# Redesigning a minibinder against a PqqD family protein

The starting design, an 81-residue minibinder, lay with its first strand paired along a strand of its target, a PqqD family protein from Eubacteriales.

Target: MKLSPNFLIHVQDDEHLLIPVSDAKFSGVVRGNKTFGAIISCLKDETTEEGIVESLKAQFEGADEEVIKADVAKALSELRKIEAITD

Starting binder: NNRRPLLEILRKRLERKGEGTVLIINLDDGGDIININFERDPEGDPDLYLVAIFRVDSDGEEELLDSFIDSIDEVLKYFVN

Predicted structure:
């Protein structure tokens, strides 16, 4: 899986944005914190859900692995609903 | 002030479609996902939008938290802040 080319990542004031670059089906914006930002950064290149979890575990030492897994699953589920992920 | 060109694009898209969404994904210990829907009444004032704020649970189900009417200028503040 990777980020759809129809979305751009924009970072401003510690806020991570996904912005549609065309008149895509999704009309709006996605806003998120640094954990969300870490997930979408992994999606710049082909990856897997497990690959994202391992990357977050490495970036956020001391974080609960079960919390990371749940956060990744929720984020990916919402991103798929708006067609922000391609396989 | 970097946001002005982006806000103009988002305003035009919102005005053209009469609807839009801001999805907020703030992840932490059990983190919240918030879905904010904006919709204009096609028979009403073109500057007024119904704002509906939902919490999205871990199963992807939405719970309405609040709803109100606001102007497009106020609505655009949810898009970029």
């Amino acid at each position: 899986m990777k980020l759809s080319p129809n979305f751009l990542i924009h970072v401003q004031d510690d806020e991570h944005l996904l912005i549609p670059v065309s008149d895509a089906k999704f009309s709006g914006v996605v806003r998120g914190n640094k954990t969300f930002g870490a997930i979408i950064s992994c999606l710049k290149d082909e990856t897997t859900e497990e690959g994202i979890v391992e990357s977050l575990k490495a970036q956020f030492e001391g974080a609960d692995e079960e919390v990371i897994k749940a956060d990744v699953a929720k984020a990916l589920s919402e991103l798929r609903k708006i067609e922000a992920i391609t396989d | 002030n970097n946001r002005r060109p982006l806000l103009e694009i988002l305003r035009k898209r919102l005005e053209r479609k009469g609807e839009g969404t801001v999805l907020i994904i703030n992840l932490d210990d059990g983190g919240d996902i918030i879905n904010i829907n904006f919709e204009r009444d096609p028979e009403g004032d073109p500057d007024l939008y119904l704002v509906a704020i939902f919490r999205v649970d871990s199963d992807g189900e939405e719970e309405l938290l609040d709803s109100f009417i606001d102007s497009i200028d106020e609505v655009l503040k949810y898009f970029v802040n």

Binder Thr21, Leu23 and Ile25 formed backbone hydrogen bonds along target Ser27, Val29 and Arg31. The following loop placed Leu27 against the target's helices, and both binder helices added contacts. Every structure and outcome here was computed, and none was measured.

## Design 1

Binder lysine 17 went to phenylalanine, valine 22 to arginine and aspartate 29 to histidine. On the target, the lysine had touched Ser27, the valine Val29 and Arg31, and the aspartate, faintly, Val67.

Predicted binding suffered badly, and the start remained the incumbent. No reliable pose emerged, so repulsion between the new arginine and target Arg31 was only a possibility.

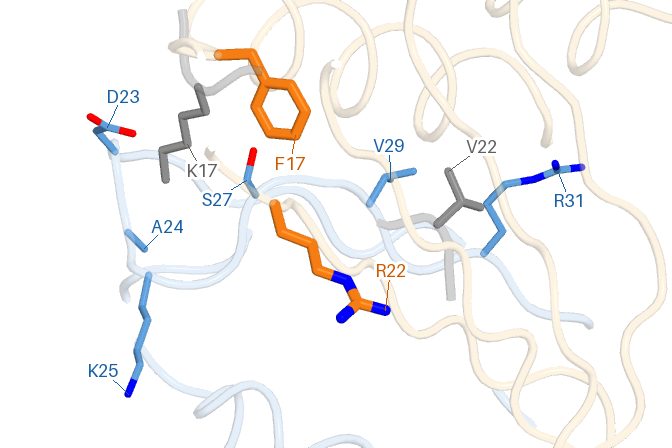
Valine 22 to arginine and lysine 17 to phenylalanine, overlaid on the earlier pose, with old side chains gray, new ones orange, and target Ser27, Val29 and Arg31 blue. Here and below, any dashes link polar atoms that lie close in one sampled model; the description keeps to bonds found in a majority of the models.

## Design 2

The replacements were leucine 6 to isoleucine, against target Ile19, and isoleucine 33 to histidine, against target Lys74 and Glu78.

This binder was predicted to be tighter and became the incumbent. Its Ile6 also reached target His10, while its His33 kept the old packing and hydrogen-bonded to target Lys74. A polar ring plausibly suited those charged neighbors, though either replacement could have helped.

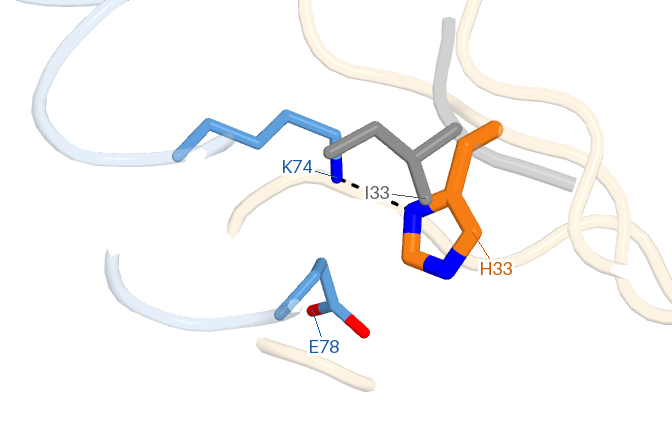
Isoleucine 33 to histidine beside target Lys74 and Glu78.

## Design 3

Binder asparagine 26 went to lysine, leucine 27 to methionine and aspartate 32 to tyrosine. On the target, the asparagine had hydrogen-bonded to Asn33's backbone, the leucine had met Thr35, Phe36 and Asp71, and the aspartate had grazed Lys74.

Following these replacements, the modelled complex was less stable than the incumbent's. Methionine reached target Ile39, but lysine lost asparagine's hydrogen bond, perhaps the greater effect.

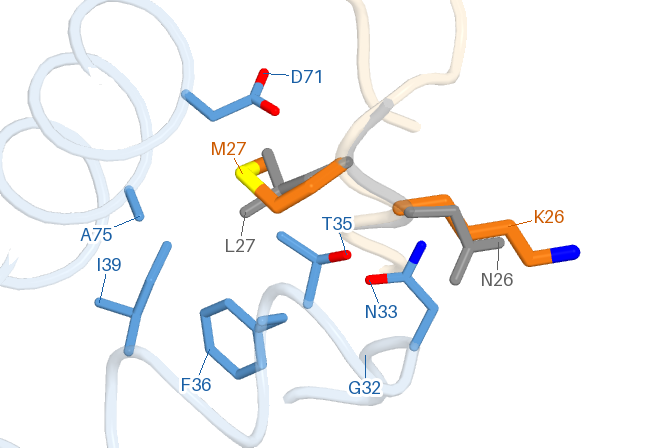
Leucine 27 to methionine and asparagine 26 to lysine near target Asn33, Phe36 and Ile39.

## Design 4

Here arginine 13 went to methionine, leucine 23 to methionine and aspartate 57 to glutamate. The arginine had touched target Pro20 and bonded to the Ala24 and Phe26 backbone, the leucine had met target Val30 and Ile82, and the aspartate had brushed target Lys74.

The set greatly hurt predicted binding. Binder Met23 preserved strand pairing, but Met13 merely touched target Gly28, and binder Ile6 lost its contacts. Losing arginine's hydrogen bonds probably let the first helix shift.

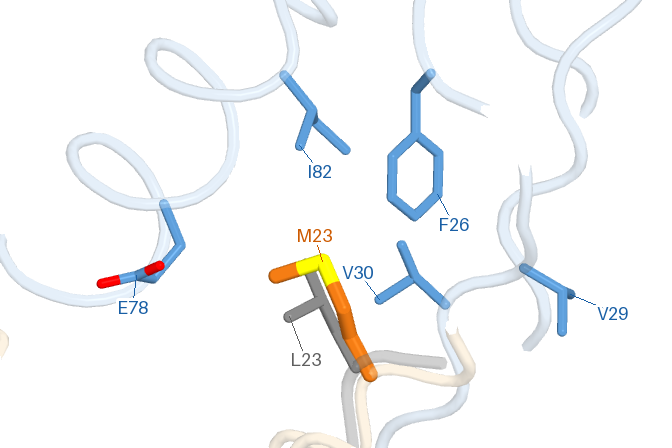
Leucine 23 to methionine among target Phe26, Val30 and Ile82.

## Design 5

Binder isoleucine 25 went to valine and asparagine 26 to leucine. The isoleucine had rested on target Val30, Phe36 and Glu78, and the asparagine had bonded to target Asn33.

The pair seemed very damaging in the prediction. Valine gained a backbone bond to target Asn33 but packed only against Phe36, and leucine could not supply asparagine's hydrogen bond. Both losses may have mattered.

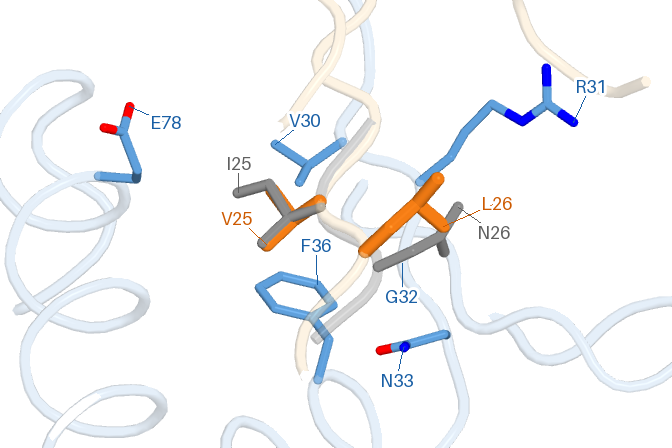
Isoleucine 25 to valine and asparagine 26 to leucine near target Asn33 and Phe36.

## Design 6

This design changed glycine 20 to alanine and asparagine 26 to aspartate. The glycine had skimmed target Ser27, while the asparagine had held target Asn33.

The binder was predicted to be far looser than the incumbent. Aspartate kept the hydrogen bond and alanine made only glancing contacts, although the first helix's contacts shifted. The cause stayed unclear, with added charge and lost glycine flexibility both candidates.

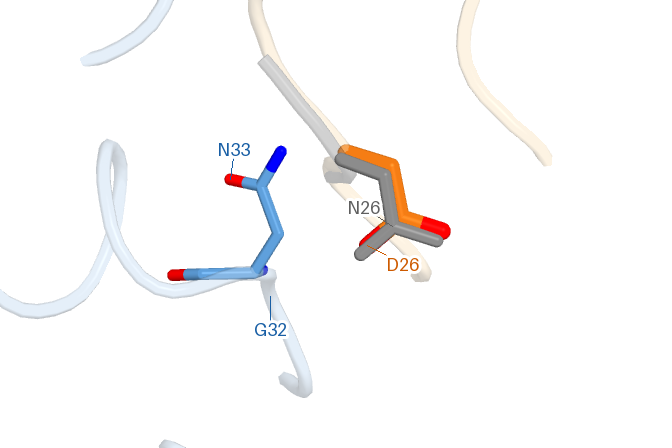
Asparagine 26 to aspartate beside target Gly32 and Asn33.

## Design 7

Binder leucine 23 went to alanine, glycine 31 to lysine and phenylalanine 79 to tyrosine. On the target, the leucine had contacted Val30 and Ile82, the glycine's backbone had bonded to Lys74, and the phenylalanine had covered Gly28 and Val29.

With these changes, the computed complex was much less stable. Tyrosine kept the ring's contacts, but lysine lost its hold, and alanine gave up the packing and a backbone bond to target Arg31. Alanine was probably too small to seat the strand.

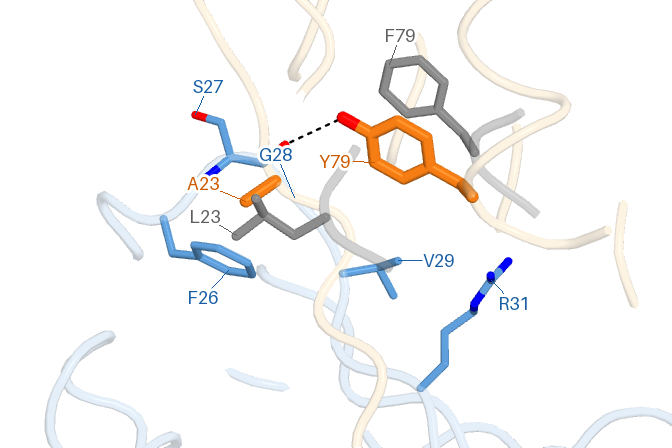
Leucine 23 to alanine and phenylalanine 79 to tyrosine near target Gly28, Val29 and Arg31, with the old binder overlaid on the new pose.

## Design 8

Next came arginine 13 to serine and isoleucine 25 to valine. The arginine had engaged target Pro20, Ala24 and Phe26, and the isoleucine target Val30, Phe36 and Glu78.

Together they severely hurt expected binding. Serine bonded to target Ser27 instead, and valine again packed only against target Phe36. Both side chains likely lacked the necessary reach.

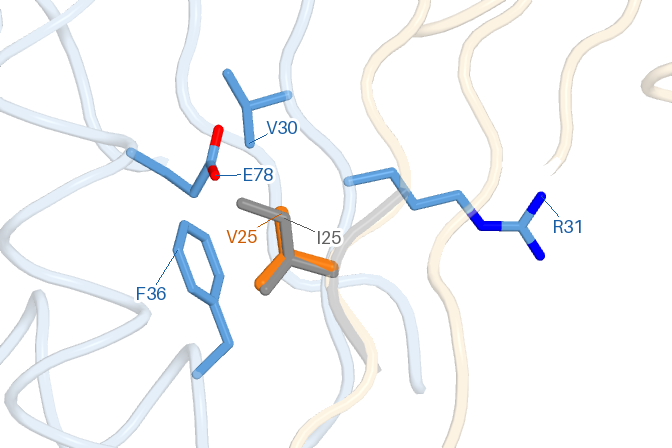
Isoleucine 25 to valine among target Val30, Phe36 and Glu78.

## Design 9

Binder arginine 3 went to lysine, leucine 23 to valine and aspartate 29 to glycine. The arginine had touched target Gln12 and formed a salt bridge with Asp13, the leucine had met target Val30 and Ile82, and the aspartate had no lasting partner.

The trio appeared to help predicted binding and was carried forward. The salt bridge disappeared, but valine packed against target Phe26 and Val30, and glycine's backbone bonded to target Asp71. Valine's preference for strands may have contributed, as may removing a negative charge near that target aspartate.

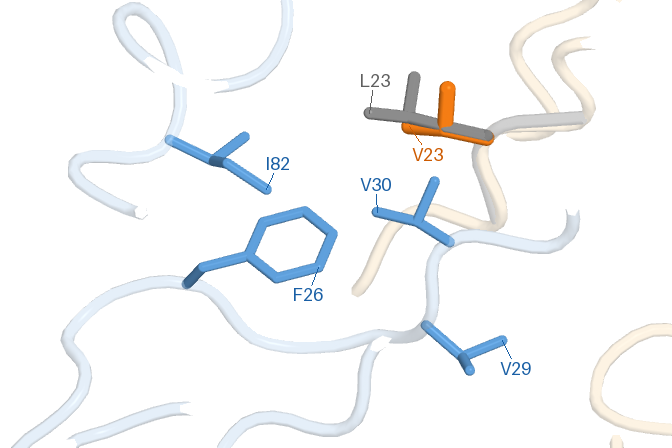
Leucine 23 to valine among target Phe26, Val30 and Ile82.

## Design 10

The replacements were glycine 20 to alanine, at the fringe of target Ser27, and phenylalanine 79 to methionine, over target Gly28 and Val29.

The predicted grip was looser than the new incumbent's. Alanine added little, and methionine only grazed target Arg31. A flat ring probably covered the target strand better, though alanine had now appeared in two setbacks.

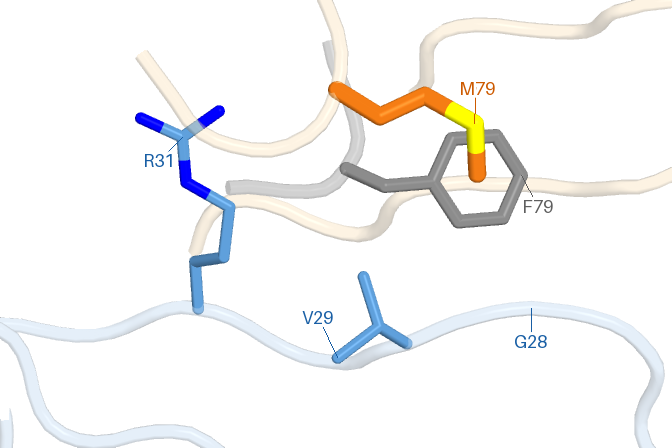
Phenylalanine 79 to methionine near target Gly28, Val29 and Arg31.

## Design 11

Binder glutamate 15 went to arginine, valine 23 to leucine and isoleucine 25 to leucine. The glutamate had no regular contact, the valine had touched target Phe26 and Val30, and the isoleucine target Phe36 and Glu78.

Afterward, the modelled complex was less stable. Binder Leu23 lost target Phe26, while binder Leu25 added target Val30. Strand pairing survived, suggesting a subtler problem of side-chain fit.

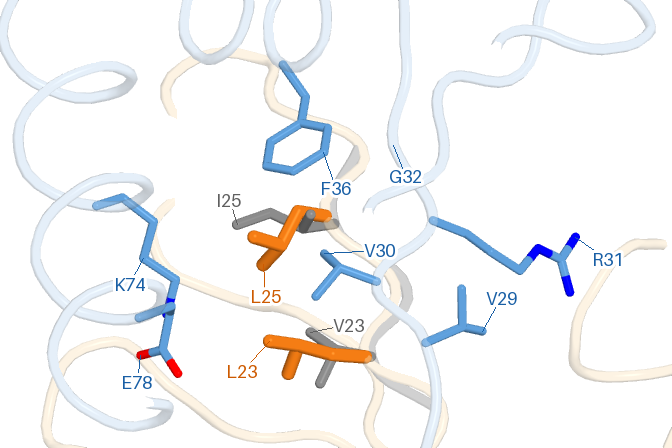
Isoleucine 25 to leucine and valine 23 to leucine near target Val30, Phe36 and Glu78.

## Design 12

This design combined isoleucine 25 to leucine, against target Phe36 and Glu78, with leucine 50 to phenylalanine, outside the steady interface.

The pair left predicted binding about unchanged, so the incumbent stayed. Binder Leu25 again added target Val30. Its apparent tolerance suggested that the previous setback came from position 23 or 15.

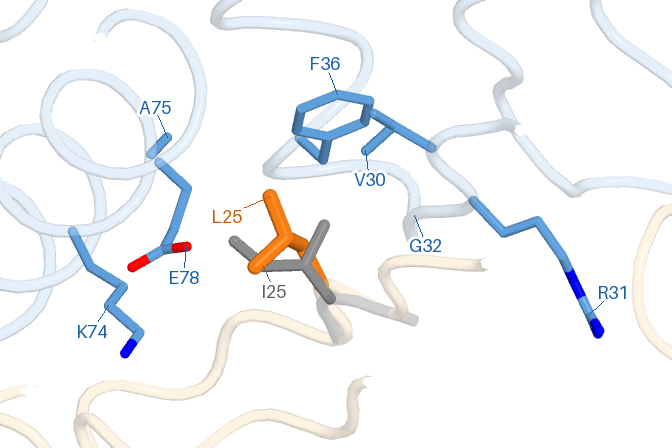
Isoleucine 25 to leucine among target Val30, Phe36 and Glu78.

## Design 13

Binder lysine 3 went to proline, arginine 13 to leucine and valine 23 to proline. On the target, the lysine had brushed Gln12, the arginine had held Pro20 and Ala24, and the valine had paired with Val29 and Arg31.

Modelled binding fell sharply, and the pose changed. Binder Pro3 made no lasting contact, and leucine met target Gly28. Binder Pro23 lost the bond to target Arg31, probably because proline lacks a backbone NH and distorts strands.

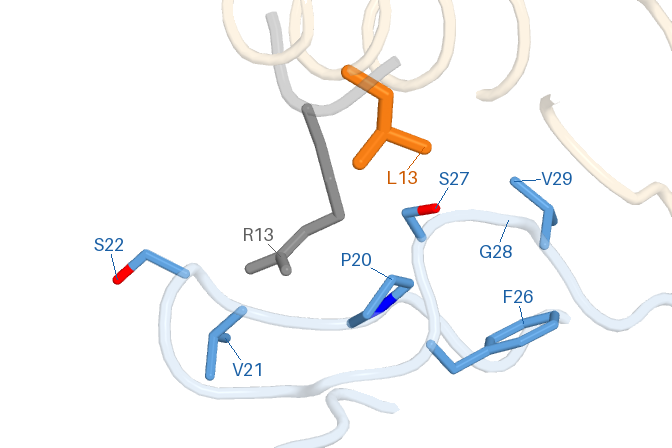
Arginine 13 to leucine near target Pro20, Phe26 and Gly28.

## Design 14

Here threonine 21 went to arginine, aspartate 57 to isoleucine and phenylalanine 79 to glutamine. On the target, the threonine had paired with Ser27 and Val29, the aspartate had grazed Lys74, and the phenylalanine had covered Gly28 and Val29.

This binder was predicted to be much looser than the incumbent. Arginine kept the pairing and touched target Phe26, but isoleucine found no partner and glutamine lost target Gly28. Binder Gly29 also released target Asp71. Losing the aromatic ring was one plausible cause.

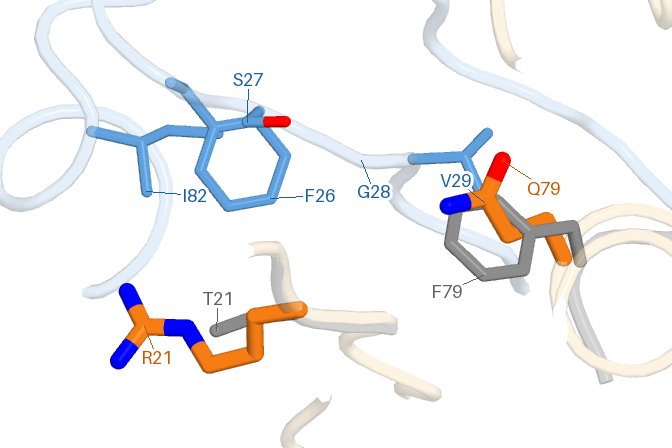
Threonine 21 to arginine and phenylalanine 79 to glutamine near target Phe26, Gly28 and Val29.

## Design 15

Binder isoleucine 25 went to phenylalanine and leucine 27 to tyrosine. Both had touched target Phe36, the isoleucine also meeting target Glu78 and the leucine target Thr35, Asp71 and Lys74.

Following both replacements, the computed complex was far less stable. Yet phenylalanine added target Val30, and tyrosine added target Ile39 and Ala75. These contacts did not explain the drop, though two rings may have crowded the site.

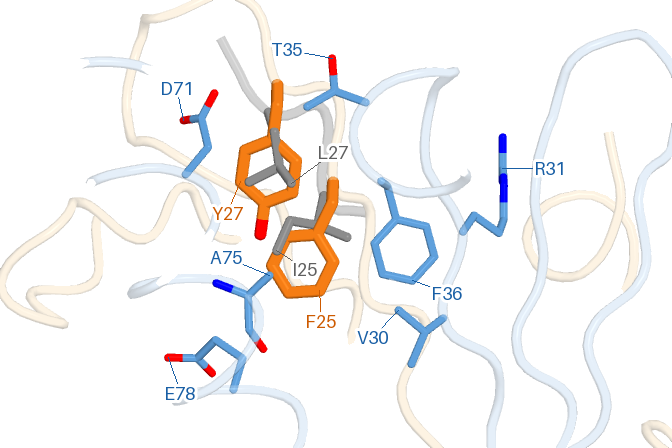
Leucine 27 to tyrosine and isoleucine 25 to phenylalanine near target Val30, Phe36 and Ala75.

## Design 16

The replacements were isoleucine 24 to alanine and tyrosine 78 to aspartate. The isoleucine had lightly touched target Arg31, to which the tyrosine's backbone had bonded.

They hurt predicted binding greatly. Alanine kept the faint contact, but aspartate lost the bond, and the first helix's contacts rearranged. Removing two large side chains may have disturbed the binder's own packing.

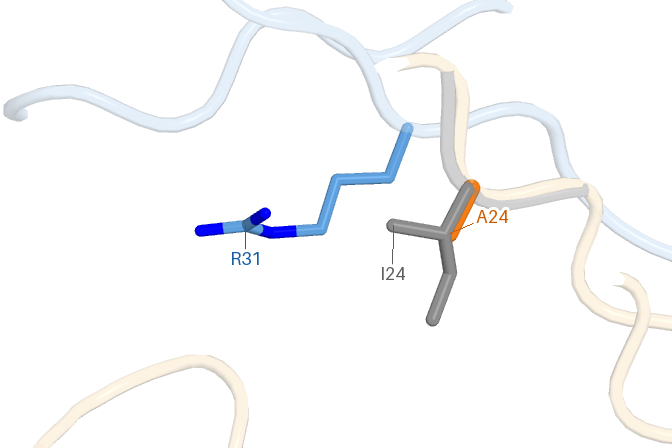
Isoleucine 24 to alanine beside target Arg31.

## What the predictions favored

Design 9 was the best overall. It carried leucine 6 to isoleucine and isoleucine 33 to histidine, plus arginine 3 to lysine, leucine 23 to valine and aspartate 29 to glycine. Its interface was confidently modelled, and it was predicted to bind better than the start.

Final binder: NNKRPILEILRKRLERKGEGTVVIINLDGGGDHININFERDPEGDPDLYLVAIFRVDSDGEEELLDSFIDSIDEVLKYFVN

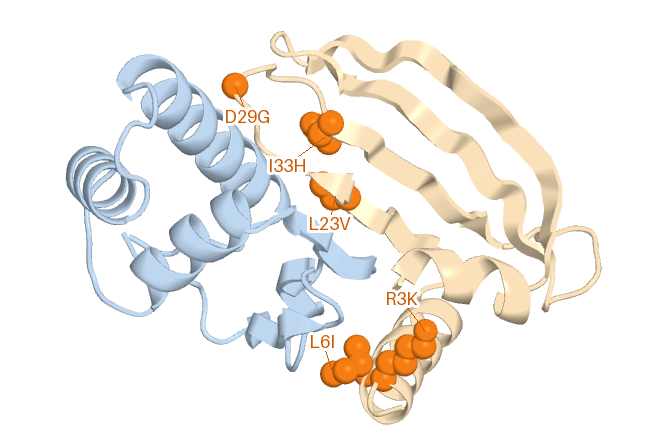
The final complex, with the target pale blue, the binder pale orange and side chains changed from the start as orange spheres.

Because replacements came in groups, single-position preferences remained inferences. The predictions favored an intact binder strand from 21 to 25, paired along target Ser27 to Asn33, with moderate aliphatic side chains against target Phe26, Val30 and Phe36: valine at 23, isoleucine or leucine at 25, and leucine just beyond at 27.

Around that core, they favored binder Ile6 on target His10 and Ile19, binder Arg13 and Asn26 bonding to target backbone, glycine at 29 near target Asp71, histidine at 33 beside target Lys74, and phenylalanine at 79 over target Gly28 and Val29. They disfavored designs with alanine or proline at 23, valine at 25, rings at both 25 and 27, or the loss of binder Arg13, Asn26, Tyr78 or Phe79.